# Reading a nanobody interface on a Roadblock/LAMTOR2 domain

The surface that this nanobody covered lay on a bacterial Roadblock/LAMTOR2 domain-containing protein. It ran across leucine-rich strands, took in neighbouring helices and an acidic patch, and reached both ends of the target chain.

The target sequence was: MASLNDICQELVNDVTDALGAAVVDLDSGLLLSVSHNVPYFTQSYLDAVAAAAVDMFRGKTVSNVENLIADQRGDGDVRRLIQEVQMSTEKTYHFMSIVPGKQNALLVLITGRKANLGMGWASLRNALPKVAPLCP

The starting nanobody was: QVQLQESGGGLVQAGGSLRLSCAASGFIDSILMIGWYRQAPGKEREFVAAIFSNGKLIYADSVKGRFTISRDNAKNTVYLQMNSLKPEDTAVYYCAANVREGYRWTEYWGQGTQVTVSS

Predicted starting complex, target first:
């Protein structure tokens, strides 16, 4: 039977230069599933990555922008504006997307810089419908 | 290691109720999320309800208002009270836990318990 771990592992196996994949619950900050092949991904490292992801999608700066837009439009439903994030560091690419229909679930793929950005997004987006029924 | 054991499945008429139990043992303090999934014949396994380690309760839209998840910490048991059952709820129900063991994430699954809702 397919699980969140199985799908994350499939992403890591199928994407060139993939380092890891994870599912994050944005409301609690918990990593619900992680698959990786990097020995230095310690508990504190993974917790920090999850916290950074929560801040990118739900942090105070983003919330302040959402509140301002809601005020200017008279629309109290301006929330959760950020749906995808592409982040590049000196050594890695990070692909992050909200899971459709599960607004607190975030799918993350991390690769080295040899990965193709277009293929990384295609692979992550192909995984989204598979994870959606399994996300809380 | 975490071990999960379900009980409480069975046959019930539409509109009826069942209560499923999931007894958890082992290193249960490492559980991040524990709850229920179901798989109907010919369909993919889907999320039903769960309790997060911080106490947050989450329900699939299809069961909100009809199912209630709860926990008895003294017995390390998670319950799924299923009310107003419909034939569409017919499935094997699995207890599952997401557990963090150091820098590894592990999913533990029970054996499943059959719930059959007749018209």
């Amino acid at each position: 039977m397919a699980s969140l771990n199985d799908i994350c592992q499939e992403l890591v196996n199928d994407v060139t230069d993939a380092l890891g994949a994870a599912v994050v619950d944005l409301d609690s900050g918990l990593l619900l599933s992680v698959s990786h092949n990097v020995p230095y991904f310690t508990q504190s490292y993974l917790d920090a990555v999850a916290a950074a992801a929560v801040d990118m999608f739900r942090g105070k700066t983003v919330s302040n922008v959402e509140n301002l837009i809601a005020d200017q439009r008279g629309d109290g439903d301006v929330r959760r504006l950020i749906q995808e994030v592409q982040m590049s560091t000196e050594k890695t690419y990070h692909f992050m997307s909200i899971v459709p229909g599960k607004q607190n679930a975030l799918l993350v793929l991390i690769t080295g810089r040899k990965a193709n950005l277009g293929m990384g997004w295609a692979s992550l987006r192909n995984a989204l419908p598979k994870v959606a029924p399994l996300c809380p | 290691q975490v071990q999960l054991q379900e009980s409480g499945g069975g046959l019930v008429q539409a509109g009826g109720s069942l209560r499923l139990s999931c007894a958890a043992s082992g290193f249960i303090d490492s559980i991040l999320m524990i709850g229920w999934y179901r798989q109907a014949p010919g369909k993919e396994r889907e999320f039903v309800a769960a309790i997060f380690s911080n106490g947050k309760l989450i329900y699939a839209d299809s069961v909100k208002g009809r199912f209630t998840i709860s926990r008895d910490n003294a017995k390390n048991t998670v319950y799924l009270q299923m009310n107003s059952l419909k034939p569409e709820d017919t499935a094997v129900y699995y207890c599952a836990a997401n557990v963090r063991e150091g820098y590894r994430w592990t999913e533990y699954w029970g054996q499943g318990t059959q719930v059959t809702v007749s018209s």

Each design carried one replacement and was compared with the working design, the best up to that point. All structures and outcomes were computed from models of the interface, and none was measured. Residues were numbered sequentially along each chain, without an antibody numbering scheme.

## 1. W105->L

We began in CDR3 with W105->L, which was predicted to be harmful. The tryptophan had rested against target L31, S33, V34 and L46, with hydrogen bonds to N5 and the L31 backbone. With leucine, the binder could not be placed reliably, perhaps because too much contact surface was lost.

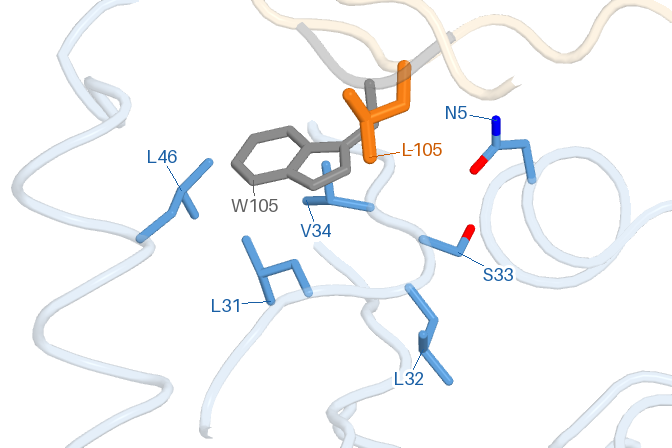
W105->L is shown near target L31, S33, V34 and L46, with the old side chain gray, the new one orange and target residues blue. Only one of the repeated predictions is pictured each time, with dashes for its possible hydrogen bonds; only those that persist from model to model count as bonds in the text.

## 2. F52->N

In CDR2, F52->N was inferior by the score. The ring had lain against target D25, S28 and P136, and a small amide probably could not fill that space. The variant's position remained uncertain.

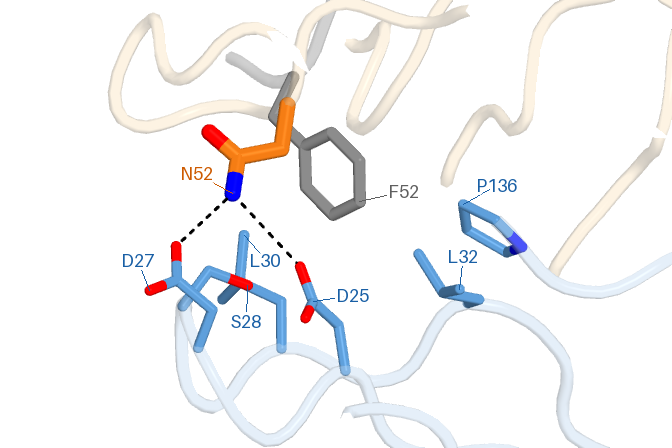
F52->N is shown beside target D25, S28 and P136.

## 3. T106->L

With T106->L, the modelled interface improved. Both residues merely grazed target N5, so the contacts did not explain the gain. This CDR3 leucine was carried into the working design.

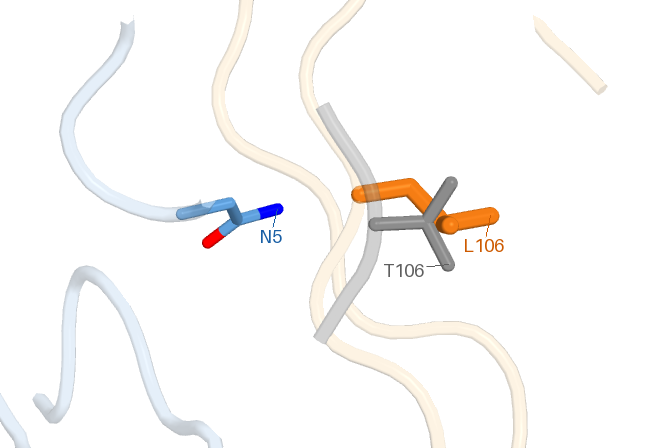
T106->L is shown next to target N5.

## 4. F52->N

On the new background, F52->N lowered predicted affinity. Here the phenylalanine had touched target L30 as well as D25, S28 and P136. Asparagine again left no dependable model of the complex, suggesting that the ring's packing mattered.

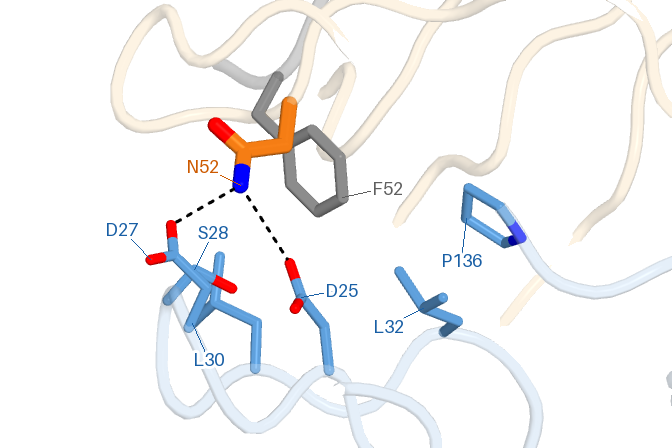
F52->N appears with target D25, S28, L30 and P136.

## 5. W105->L

W105->L, now beside binder L106, was expected to give a much weaker binder. Tryptophan had spanned from the target's L31–V34 strand to helical L46. Leucine likely lacked that reach, although its model was too uncertain to read.

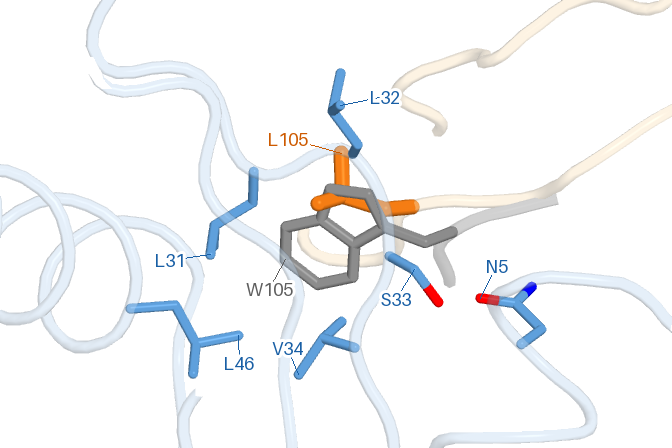
W105->L appears with target N5, L31, V34 and L46.

## 6. E107->L

Further along CDR3, E107->L was predicted to be very harmful. Glutamate had hydrogen-bonded to target S3 and the backbone of L4 and N5, at the start of a helix, where exposed amides generally welcome a carboxylate. A leucine side chain could offer no such bonds, and no convincing binding arrangement emerged.

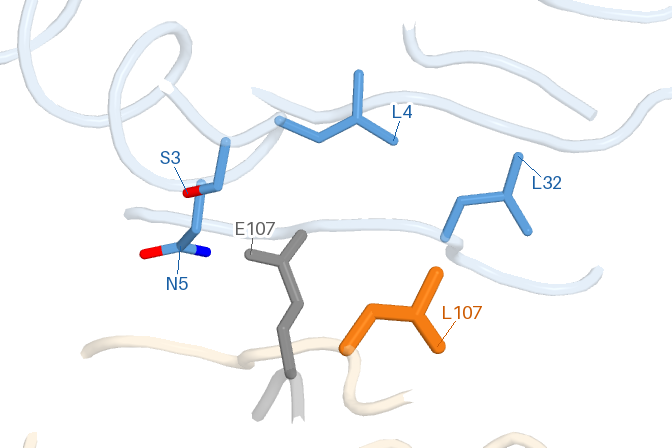
E107->L is drawn beside target S3, L4 and N5.

## 7. L106->P

L106->P was far inferior by the score. Leucine had only brushed target N5, yet proline left the binder's placement unresolved. Its rigid ring may have distorted the backbone between binder W105 and E107.

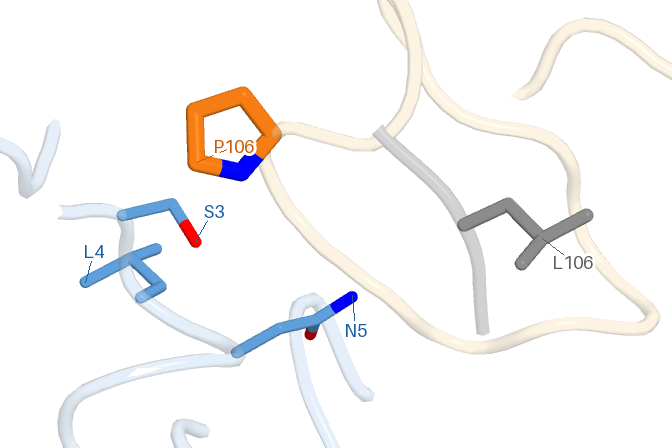
L106->P is overlaid on the earlier design's pose, near target S3, L4 and N5.

## 8. I58->K

Back in CDR2, I58->K gave much higher predicted affinity. Isoleucine had touched only target P136. Lysine kept that contact, reached D27 and formed a salt bridge with D25, so its positive charge plausibly suited the acidic patch. Meanwhile, binder K56 gave up its own bridge to D25, and binder L32 gained contact with target L30. K58 joined L106 in the working design.

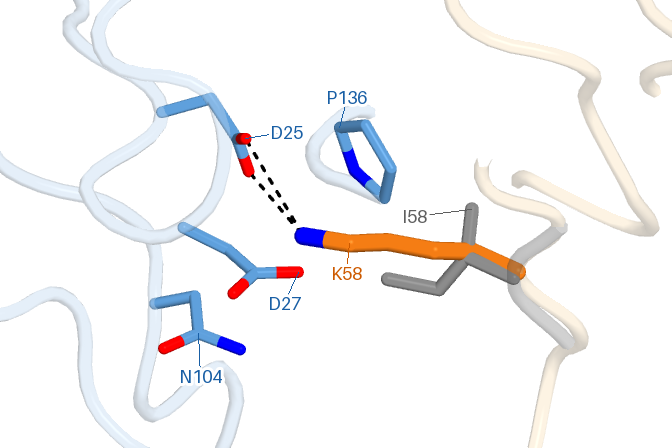
I58->K is shown among target D25, D27 and P136.

## 9. W105->N

With W105->N, the modelled interface deteriorated sharply. Asparagine still hydrogen-bonded to the target's L31 backbone, but lost the bond to N5 and all the packing against L31, S33, V34 and L46. Binder M33 also parted from target L32. One polar contact apparently could not stand in for a broad ring.

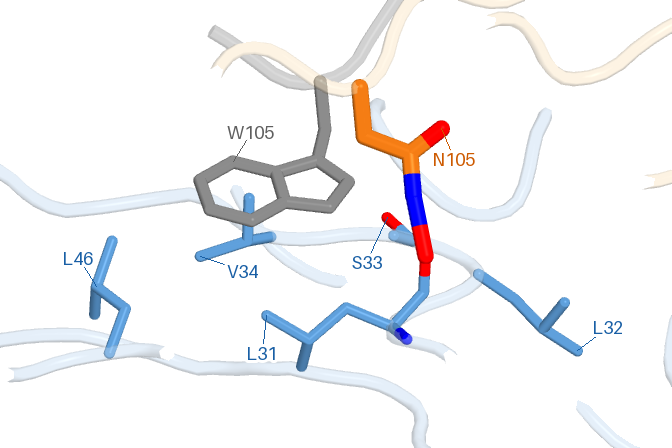
W105->N appears beside target L31, S33, V34 and L46.

## 10. M33->Y

In CDR1, M33->Y was predicted to be harmless, with no real gain. Tyrosine leaned on target L32 and P136 just as methionine had. Elsewhere, binder G102 gained a hydrogen bond to target Q43 and binder W105 reached target L32, while binder R100 lost its packing against Q43. The working design kept methionine.

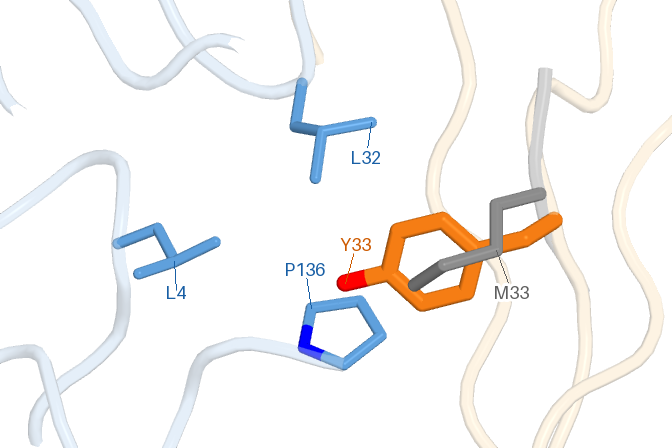
M33->Y is drawn with target L4, L32 and P136.

## 11. Y103->N

Y103->N, in CDR3, was superior by the score. In the working design, tyrosine had held no consistent contact with the target. Asparagine settled against target T42 and hydrogen-bonded to the Q43 backbone, suggesting that a short polar side chain fitted this spot better. Although binder L32 lost touch with target L30, N103 was carried forward.

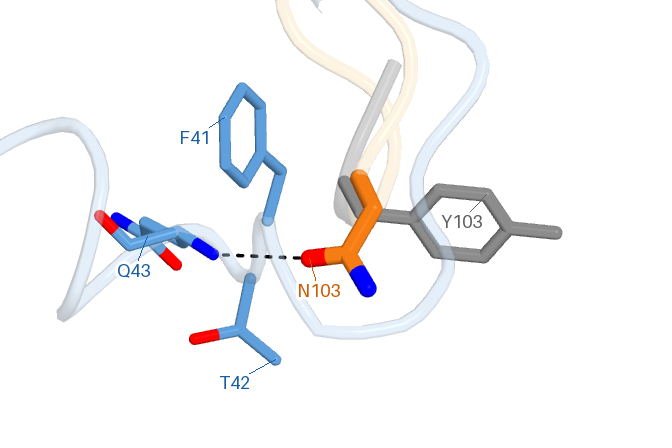
Y103->N is shown near target F41, T42 and Q43.

## 12. E107->I

E107->I was expected to make a far weaker binder. The hydrogen bonds to target S3, L4 and N5 disappeared, and the nanobody sat differently, with isoleucine against target L32. Glutamate had probably helped set the binder's orientation.

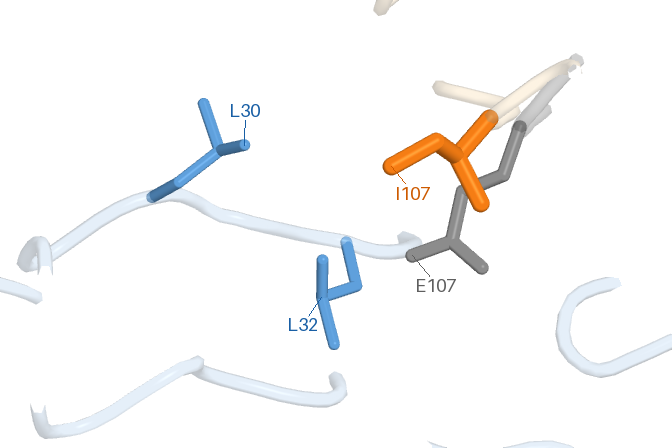
E107->I is shown near target L30 and L32, with the old binder overlaid on the new pose.

## 13. W105->F

For W105->F, predicted affinity was lower. Phenylalanine retained the backbone hydrogen bond to target N5 and the packing against L31 and V34, but missed S33 and L46. Lacking a ring NH, it also made no bond to the L31 backbone. A new hydrogen bond from binder R100 to the target's Q43 backbone evidently did not compensate.

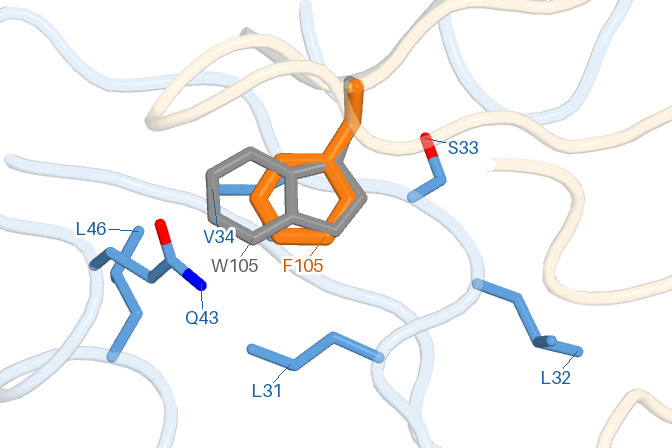
W105->F appears with target L31, S33, V34 and L46.

## 14. N98->F

N98->F, in CDR3, came out about level by the score. It traded a hydrogen bond to the target's L32 backbone for packing against L4. Binder N103 shifted its hydrogen bonding from target Q43 to H36 and F41, and binder M33 left target L32. Gains and losses seemed to cancel, and N98 stayed.

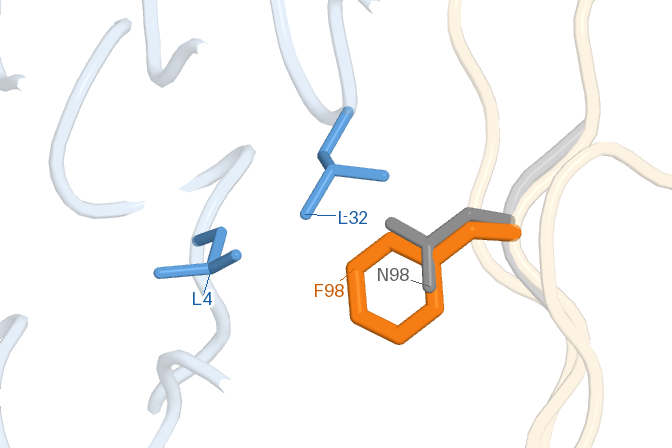
N98->F is drawn beside target L4 and L32.

## 15. E107->T

With E107->T, the modelled interface deteriorated greatly. Threonine touched target L32 and hydrogen-bonded to its backbone, but in a different binding arrangement, without glutamate's bonds to S3, L4 and N5. Polarity alone seemed insufficient here, and length or charge probably mattered too.

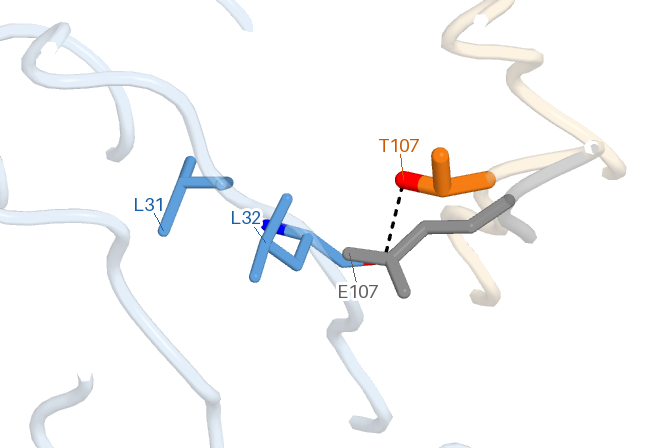
E107->T is shown near target L31 and L32, with the old binder overlaid on the new pose.

## 16. N98->W

N98->W was predicted to be strongly harmful. The local contacts did not explain this, since tryptophan kept the bond to the target's L32 backbone and added packing against L4 and L32. Binder M33 and N103 changed much as they had with phenylalanine, but N103 also lost target T42. The larger ring may have crowded the loop.

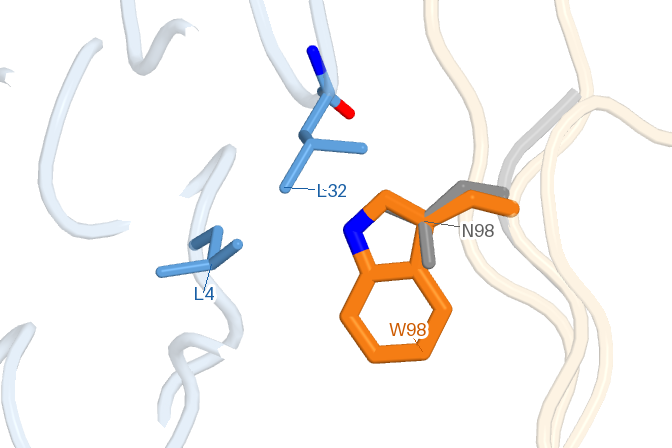
N98->W appears next to target L4 and L32.

## 17. W105->L

W105->L, now alongside binder K58, N103 and L106, was inferior by the score. Leucine preserved the backbone hydrogen bond to target N5 and contacts with L31, S33 and V34. Like phenylalanine, it lost L46 and the bond to the L31 backbone, while binder M33 slipped off target L32. Those shared losses suggested why tryptophan was preferred.

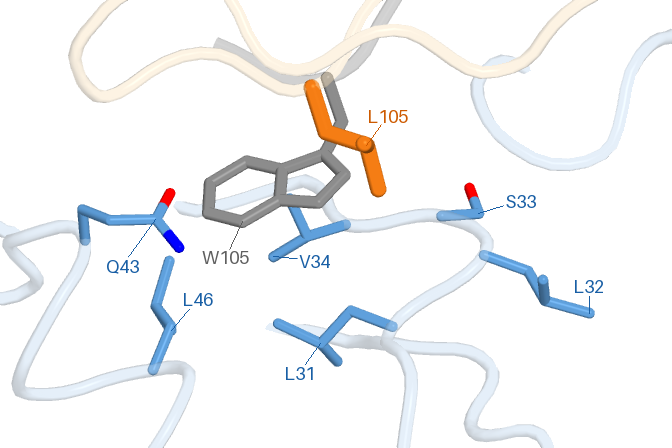
W105->L is shown among target L31, S33, V34 and L46.

## What the predictions favored

The best design combined I58->K/Y103->N/T106->L and was expected to be a much stronger binder than the starting nanobody.

Its sequence was: QVQLQESGGGLVQAGGSLRLSCAASGFIDSILMIGWYRQAPGKEREFVAAIFSNGKLKYADSVKGRFTISRDNAKNTVYLQMNSLKPEDTAVYYCAANVREGNRWLEYWGQGTQVTVSS

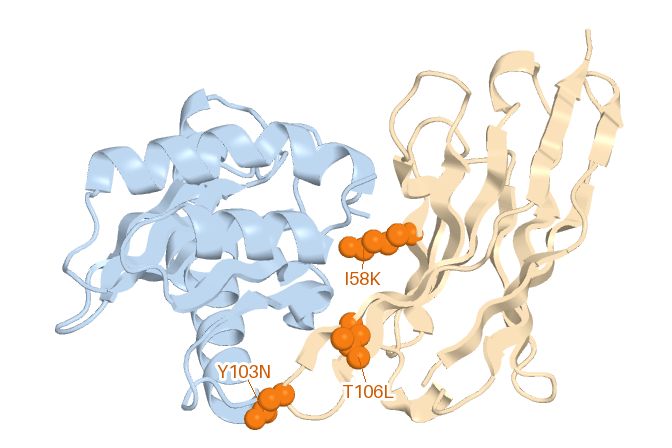
The whole complex is shown with the target pale blue, the binder pale orange and the side chains from I58->K/Y103->N/T106->L as orange spheres.

So what did this target want from a binder? In CDR3, the predictions favored tryptophan at 105, for broad packing plus a hydrogen bond, and glutamate at 107, facing the start of a target helix. They preferred a small amide at 103 and, for unclear reasons, leucine at 106. In CDR2, they favored an aromatic ring at 52 and lysine at 58, which joined K56 at the target's acidic D25 and D27. Binder framework residues Y37, R45 and F47 contacted the target's chain ends but were never varied.

The models tolerated tyrosine at binder position 33 and phenylalanine at 98. They argued against smaller side chains at 105, leucine, isoleucine or threonine at 107, asparagine at 52, proline at 106 and tryptophan at 98.